Client: The target is a bacterial PaaI family thioesterase: MKKYPFLEELGIEVLYAKDGESELAIDLTKKHTTSWGSMHGGVTMTLLDVCMSRAARSADPEESGAATIEMKVSFFQPGGQIGQRVTAKGRLLHNSGRMFFCEGEIWNGEKLVAKALGTFKLFHSATLSKS

The starting antibody Fv is: VH: QVQLVQSGAEVKKPGASVKVSCKASGYTFEFYYINWMRQAPGQGLEWMGWIVAIGGLTKYADKFQGRVTFTLDTSISTAYMELSRLRSDDTAVYYCARSLGSRGPFDYWGQGTLVTVSS VL: DVVMTQSPLSLPVTLGQPASISCRSSQSLLASRGDTYLHWYLQKPGQSPQLLIYKASNRFSGVPDRFSGSGSGTDFTLKISRVEAEDVGVYYCMQTLHSPHTFGQGTKLEIK

In silico complex, binder last:
């Protein structure tokens, strides 16, 4: 698995990415939280963006990367506190060839923290290394 | 309060089309799937497919592919199901129900719309 | 299509007694990461279906704790610890892992 400094710095684990599905996890620490100790909304959005893009990329073995075109997010509950584990689940809904449509969910145990719907473009290059 | 309110009962002749509406309230309409089911008299439930606002995406059960069309009007939070070339065995109560994910449970249902197809 | 088979199809129960309904799937409903996409609904006489249990064992908001679900893979059970008059109706299991989504035939629960 390629190292991505941003994901590694945040401690985001990629548990699964295959056949249009993905799962990520993060163990919450102080750097992921607001001043009142709950998971920052930006971390939630990062997990959603990554899990959806990884789901899309997992369905195309020739891809060299993905760009987010649009993402809509609803926040239902606080994400969690330090010491808790949060998971992100991504799923490819449709591949139109030009655009990949995905859904993403953030879970803390059985509590649904957030939901996203997103649109991605995959890049395909026969001569470039994958980053 | 989440509500799904469907249009009233319809009587149709074979070969006609029917369009059932499902008006949603009490939640952010664009983030949920609308699933369509039917239930013939005295029979069980049958899933017909779903629609979601993103990209105009629909999924139709193969049995209905080519005869059913789902649409949305997000400005009035309403979903529509149109079934064409009606047959007598299309007589059923048609339901809409929402789900948050494409594999999620149907947590709230409309009241149902009876469609009767008879000559 | 995934076939969902319920047993029994008719379930007369004495008020206050337990009831158990079986649902069997022709294919596994366990996703690779442990989620199970099997749900239970109750359709009371003259009403639309209502969600009781989602993902095999989770009670939906407002559902009494006398209802419980269990099982994994292909074999699932809905239990009612003490049947009340308001529990009368038809119970359906539904799978949402495979397309098309499919329901069981229904189990009609009646007070005898």
């Amino acid at each position: 698995m390629k190292k991505y400094p941003f994901l590694e710095e945040l401690g985001i684990e990629v548990l699964y990415a295959k056949d249009g599905e993905s799962e990520l996890a993060i163990d919450l620490t102080k750097k992921h939280t607001t001043s009142w100790g709950s998971m920052h909304g930006g971390v939630t959005m990062t997990l959603l963006d990554v899990c959806m893009s990884r789901a899309a990329r997992s369905a195309d073995p020739e891809e060299s990367g993905a760009a987010t075109i649009e993402m809509k997010v609803s926040f239902f509950q606080p994400g969690g506190q330090i010491g808790q584990r949060v998971t992100a689940k991504g799923r490819l809904l449709h591949n139109s060839g030009r655009m990949f449509f995905c859904e993403g969910e953030i879970w803390n145990g059985e509590k649904l923290v957030a939901k996203a719907l997103g649109t991605f473009k995959l890049f395909h290059s026969a001569t470039l290394s994958k980053s | 309060q989440v509500q799904l309110v469907q249009s009233g009962a319809e009587v149709k002749k074979p070969g006609a089309s029917v369009k059932v509406s499902c008006k949603a309230s009490g939640y952010t309409f664009e983030f949920y799937y609308i699933n369509w089911m039917r239930q013939a008299p005295g029979q069980g439930l049958e899933w017909m497919g779903w629609i979601v606002a993103i990209g105009g995406l629909t999924k139709y059960a193969d049995k209905f592919q080519g005869r059913v069309t789902f649409t949305l009007d997000t400005s009035i939070s309403t979903a529509y199901m149109e079934l064409s070339r009606l047959r007598s065995d299309d007589t059923a109560v048609y339901y809409c129900a929402r789900s948050l994910g494409s594999r999620g449970p149907f947590d709230y249902w409309g009241q149902g719309t009876l469609v009767t197809v008879s000559s | 299509d995934v076939v969902m088979t319920q047993s029994p199809l008719s379930l007369p129960v004495t008020l206050g007694q337990p009831a158990s309904i079986s649902c069997r799937s022709s294919q596994s409903l366990l996703a690779s990461r442990g989620d199970t996409y099997l749900h239970w609904y109750l359709q009371k006489p003259g009403q639309s279906p209502q969600l009781l249990i989602y993902k095999a064992s989770n009670r939906f908001s407002g559902v009494p704790d006398r209802f419980s679900g269990s099982g994994s893979g292909t074999d699932f059970t809905l239990k009612i610890s003490r049947v009340e008059a308001e529990d009368v109706g038809v119970y359906y299991c539904m799978q949402t892992l495979h397309s098309p989504h499919t329901f069981g035939q229904g189990t009609k629960l009646e007070i005898k």

Consultant: All structures and outcomes here are computed predictions, not measurements, and real binding may differ.

Client: Numbering the heavy chain (HC) and light chain (LC) each sequentially, what does HC R103→E in CDR-H3 do?

Consultant: It is far inferior to the start by the score. The arginine forms a salt bridge with target E21 and lies against target R91, despite their like charges. With glutamate, the complex cannot be modelled reliably, so repulsion from E21 is only a plausible explanation.

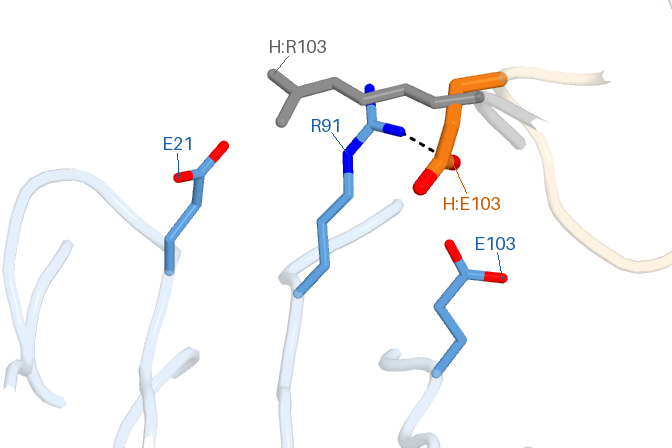
HC R103→E, with the old side chain gray, the new one orange, and target E21, R91 and E103 blue. Here and below, any dashes link polar atoms that lie close in one sampled model; the text goes by what most predictions agree on, which may be fewer bonds.

Client: And LC R33→H in CDR-L1?

Consultant: It scores about level, so arginine stays. Histidine trades packing on target Y16 and E23, and salt bridges to E21 and E23, for a hydrogen bond to E21. The contacts don't explain why that costs so little.

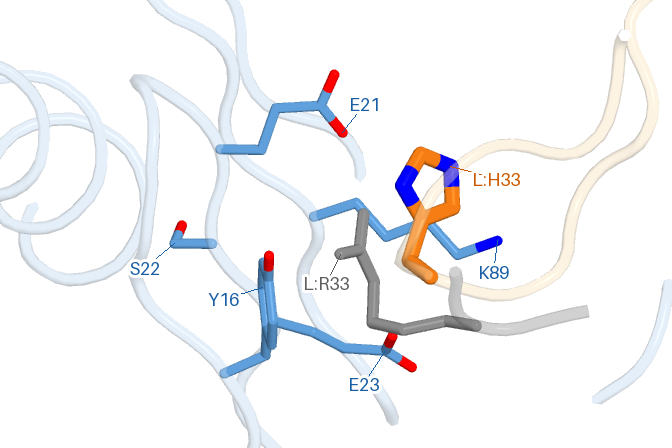
LC R33→H beside target Y16, E21, E23 and K89.

Client: What about HC G101→F in CDR-H3?

Consultant: This variant outperforms the start in silico and becomes the incumbent. Glycine only grazes the target, whereas the ring rests on target E103, E105, L112 and K115, probably filling vacant space. Even charged residues offer carbon stems for such packing. Nearby, LC Y37 replaces HC S102 in hydrogen bonding to target R91.

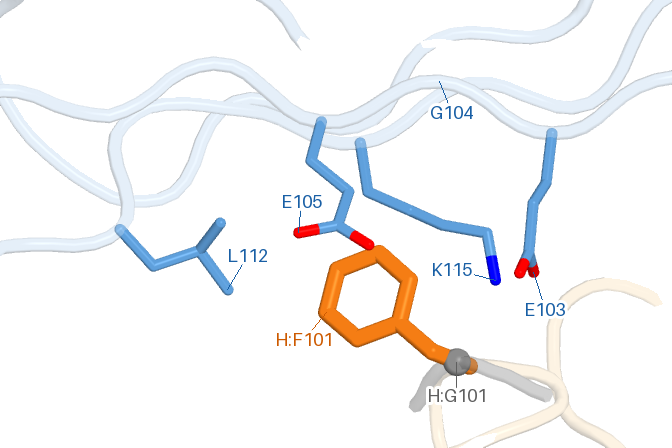
HC G101→F with target E103, E105, L112 and K115.

Client: How does HC T28→D in CDR-H1 fare?

Consultant: By the score it is superior, and the swap is kept. Threonine has no consistent partner, while aspartate forms a salt bridge with target K72. That charge pairing likely accounts for the gain.

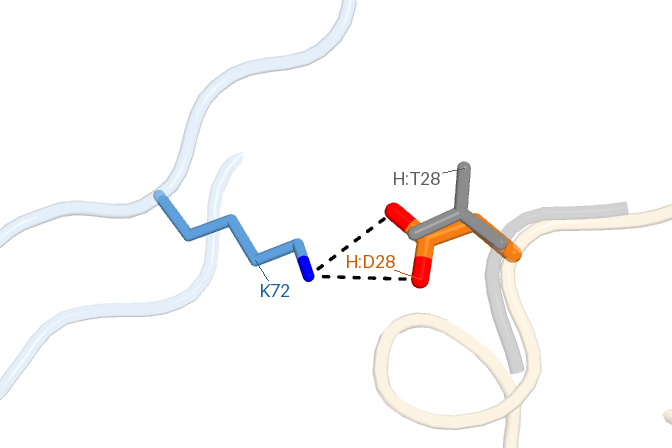
HC T28→D near target K72.

Client: What happens with HC S102→H in CDR-H3?

Consultant: It underperforms the incumbent in silico. Serine hydrogen bonds to target E103 through both backbone and side chain. Histidine still bonds to E103 and adds packing on target R91 and L93, but the backbone bond disappears. A small residue may let the loop sit closer.

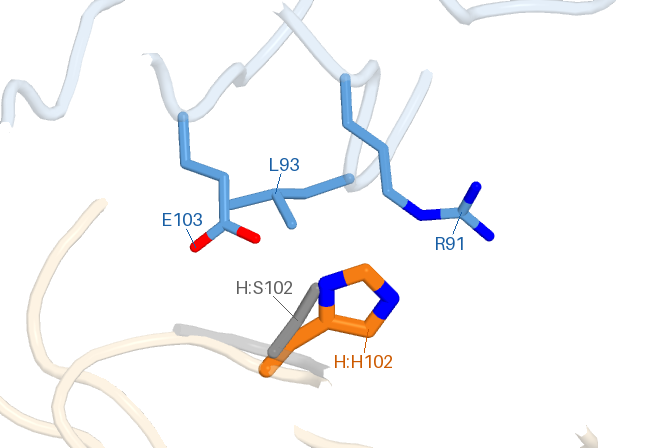
HC S102→H alongside target R91, L93 and E103.

Client: And HC F31→I in CDR-H1?

Consultant: It is superior by the score, making it the new incumbent. Both side chains touch target K72, K115 and L117. Isoleucine gives up target V73, S74 and a backbone hydrogen bond to K115, but reaches A116. Meanwhile, HC D28 gains a hydrogen bond to target S74, and HC E30 settles against K72. The smaller side chain seems to fit these strands better and leave room for its neighbours.

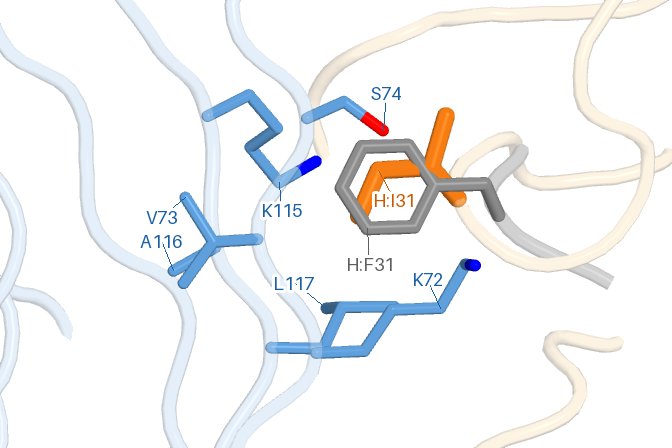
HC F31→I among target K72, V73, S74, K115, A116 and L117.

Client: What does HC R103→V do in CDR-H3?

Consultant: In silico, it underperforms. Valine keeps the packing against target R91 but cannot form the salt bridge to E21. New packing elsewhere, including LC S32 on target Y16, apparently fails to compensate.

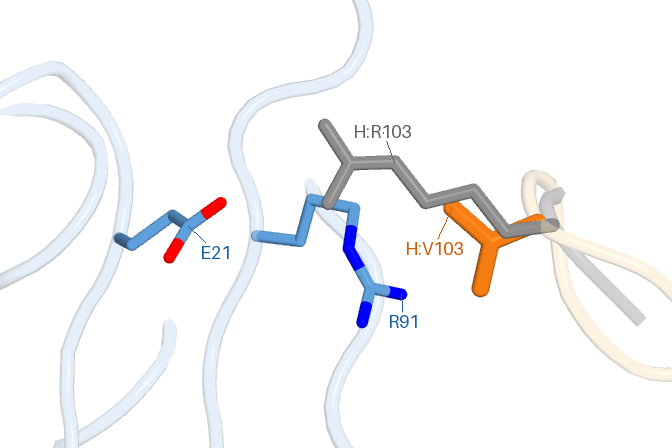
HC R103→V with target E21 and R91.

Client: How about HC F101→K in the same loop?

Consultant: That variant is far inferior by the score. In the incumbent, the ring lies against target E105, W107, L112 and K115. Lysine retains only E105, adding a salt bridge to it. Broad nonpolar contact appears to be worth much more here than a charge pair.

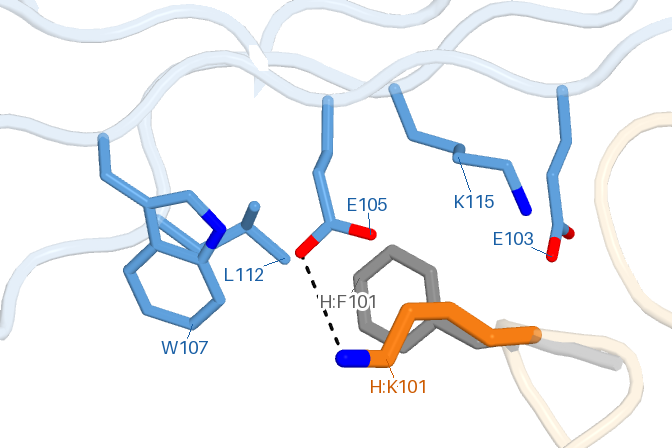
HC F101→K beside target E105, W107, L112 and K115.

Client: And HC L57→I in CDR-H2?

Consultant: It roughly ties with the incumbent, which keeps its leucine. Leucine touches target L93, H94 and F101, and isoleucine holds on to H94 and F101. A similarly sized aliphatic side chain seems to serve about equally well.

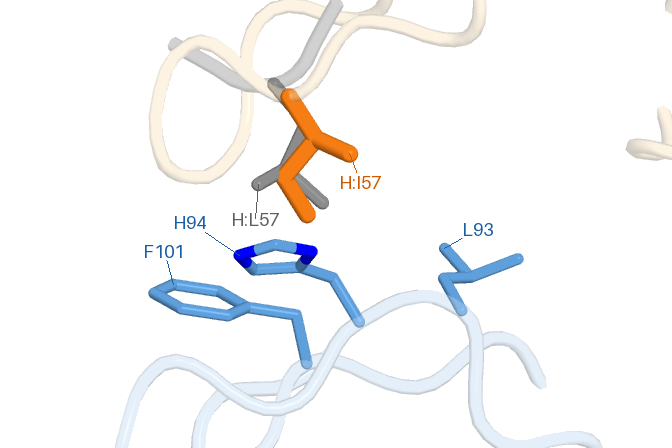
HC L57→I near target L93, H94 and F101.

Client: What comes of HC R103→A in CDR-H3?

Consultant: The score ranks it inferior. Alanine loses the salt bridge to target E21 and scarcely reaches R91, although LC S32 picks up a hydrogen bond to E21. Together with valine and glutamate, this suggests that removing the positive charge hurts and reversing it hurts more.

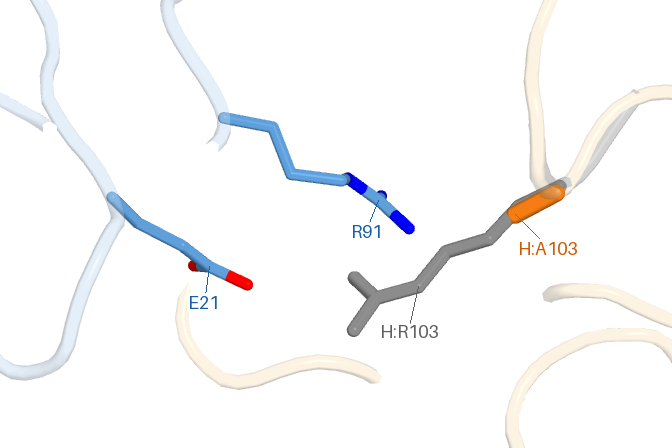
HC R103→A alongside target E21 and R91.

Client: What about HC Y33→V in CDR-H1?

Consultant: It underperforms by a wide margin in silico. Tyrosine leans on target L93 and hydrogen bonds to target E103, while valine makes no lasting contact. It lacks the hydroxyl and is probably too short to span the gap.

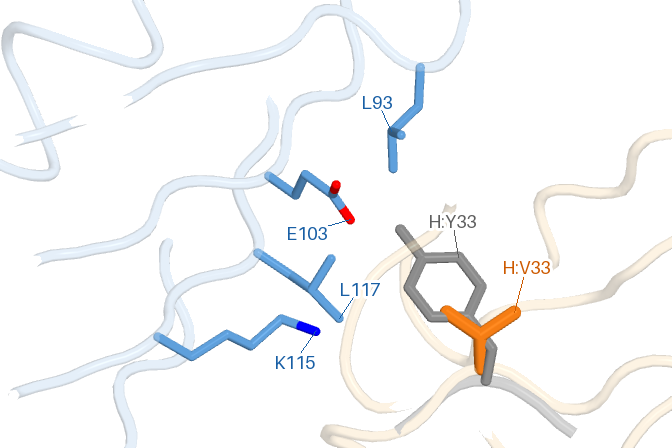
HC Y33→V with target L93, E103, K115 and L117.

Client: How does HC G55→I in CDR-H2 compare?

Consultant: It is inferior to the incumbent by the score. Isoleucine presses on target F101, which glycine only brushes. However, HC D28 loses its bond to target S74, HC E30 its packing on K72, and HC I31 its packing on K115. Other contacts form, but the added bulk may push CDR-H1 out of its favored position.

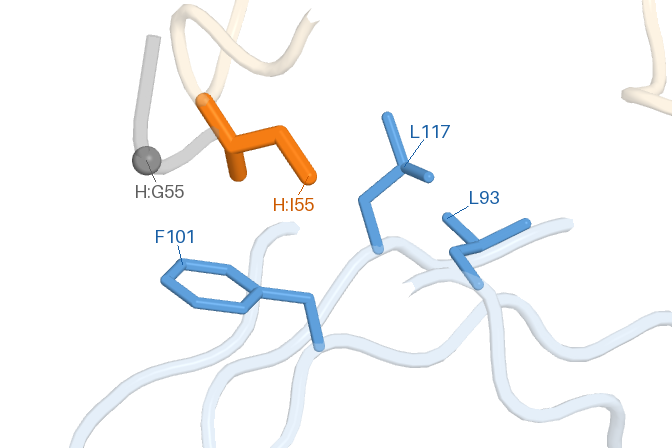
HC G55→I beside target L93, F101 and L117.

Client: And HC L57→F in that loop?

Consultant: This swap underperforms in silico. The ring keeps target H94 and F101 and exchanges L93 for T119, while HC I54 loses contact with target G118. Isoleucine at HC 57 also gives up L93 at no evident cost, so the ring's size or shape is the likelier problem.

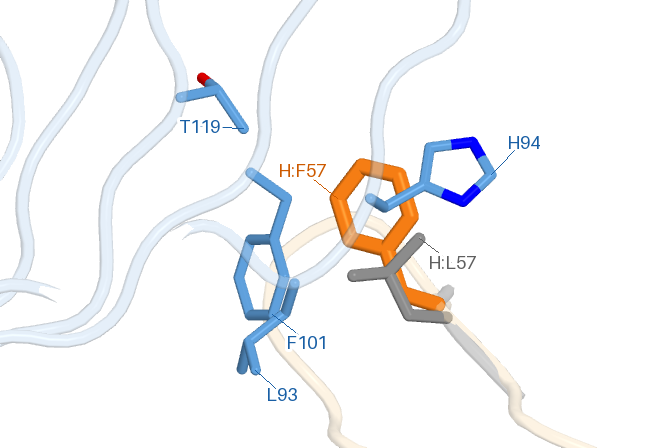
HC L57→F among target L93, H94, F101 and T119.

Client: What does HC I31→Y do in CDR-H1?

Consultant: By the score, it is far inferior. Tyrosine keeps target K72 but moves its packing from K115, A116 and L117 to V73 and S74. It adds hydrogen bonds to V73 and K115, yet HC D28 loses target S74 and HC E30 loses K72. As with phenylalanine, a ring seems to suit this spot less well than isoleucine does.

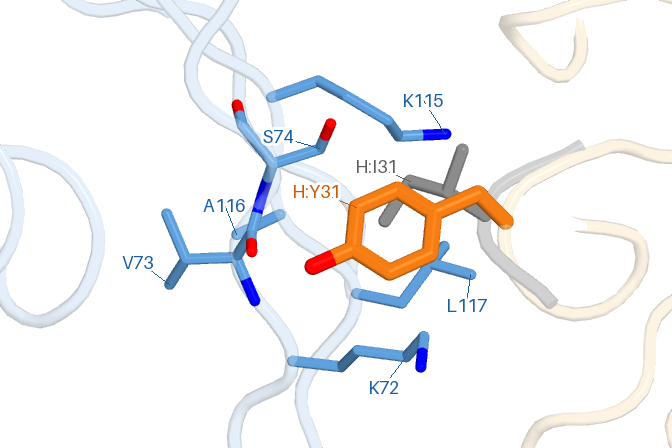
HC I31→Y with target K72, V73, S74, K115, A116 and L117.

Client: How about HC L100→E in CDR-H3?

Consultant: It heavily underperforms the incumbent in silico. The backbone hydrogen bond to target K115 survives, but leucine's packing on F76 and K115 is gone, and no salt bridge to that lysine replaces it. The position probably needs a nonpolar surface, despite the nearby positive charge.

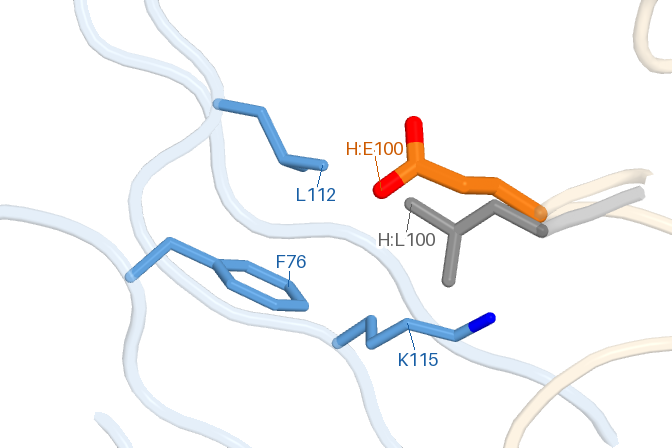
HC L100→E near target F76, L112 and K115.

Client: Which design ranks highest overall?

Consultant: The one carrying HC T28→D, HC F31→I and HC G101→F. It is far superior to the start by the score, and its interface is predicted with confidence. Its sequence is: VH: QVQLVQSGAEVKKPGASVKVSCKASGYDFEIYYINWMRQAPGQGLEWMGWIVAIGGLTKYADKFQGRVTFTLDTSISTAYMELSRLRSDDTAVYYCARSLFSRGPFDYWGQGTLVTVSS VL: DVVMTQSPLSLPVTLGQPASISCRSSQSLLASRGDTYLHWYLQKPGQSPQLLIYKASNRFSGVPDRFSGSGSGTDFTLKISRVEAEDVGVYYCMQTLHSPHTFGQGTKLEIK

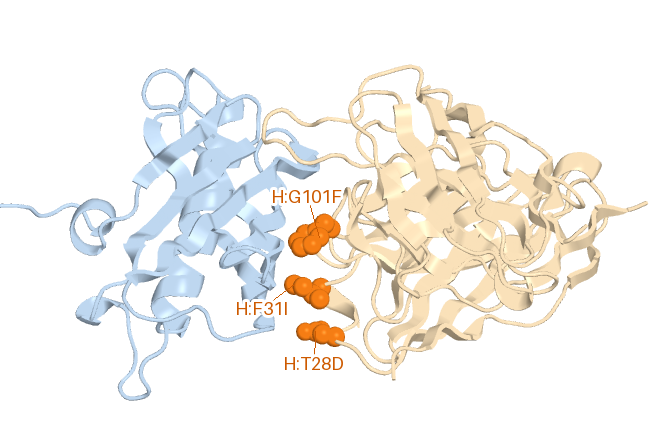
The whole final complex, with the target pale blue, the binder pale orange, and side chains that differ from the start as orange spheres.

Client: So what does this target want from a binder?

Consultant: The predictions favor closely fitted nonpolar side chains across its strands: isoleucine at HC 31 against target A116 and L117, leucine at HC 100 against F76 and K115, phenylalanine at HC 101 against W107 and L112, and leucine or isoleucine at HC 57 against target H94 and F101. They also favor specific polar partners: aspartate at HC 28 for target K72, arginine at HC 103 for target E21, and tyrosine at HC 33 and serine at HC 102 for target E103. LC 33 tolerates arginine or histidine.

They disfavor rings at HC 31 and HC 57, added bulk at HC 55 and HC 102, a short side chain at HC 33, and loss of the positive charge at HC 103. They also disfavor trading the packing at HC 100 or HC 101 for a charge, even when the opposite charge sits close by on the target.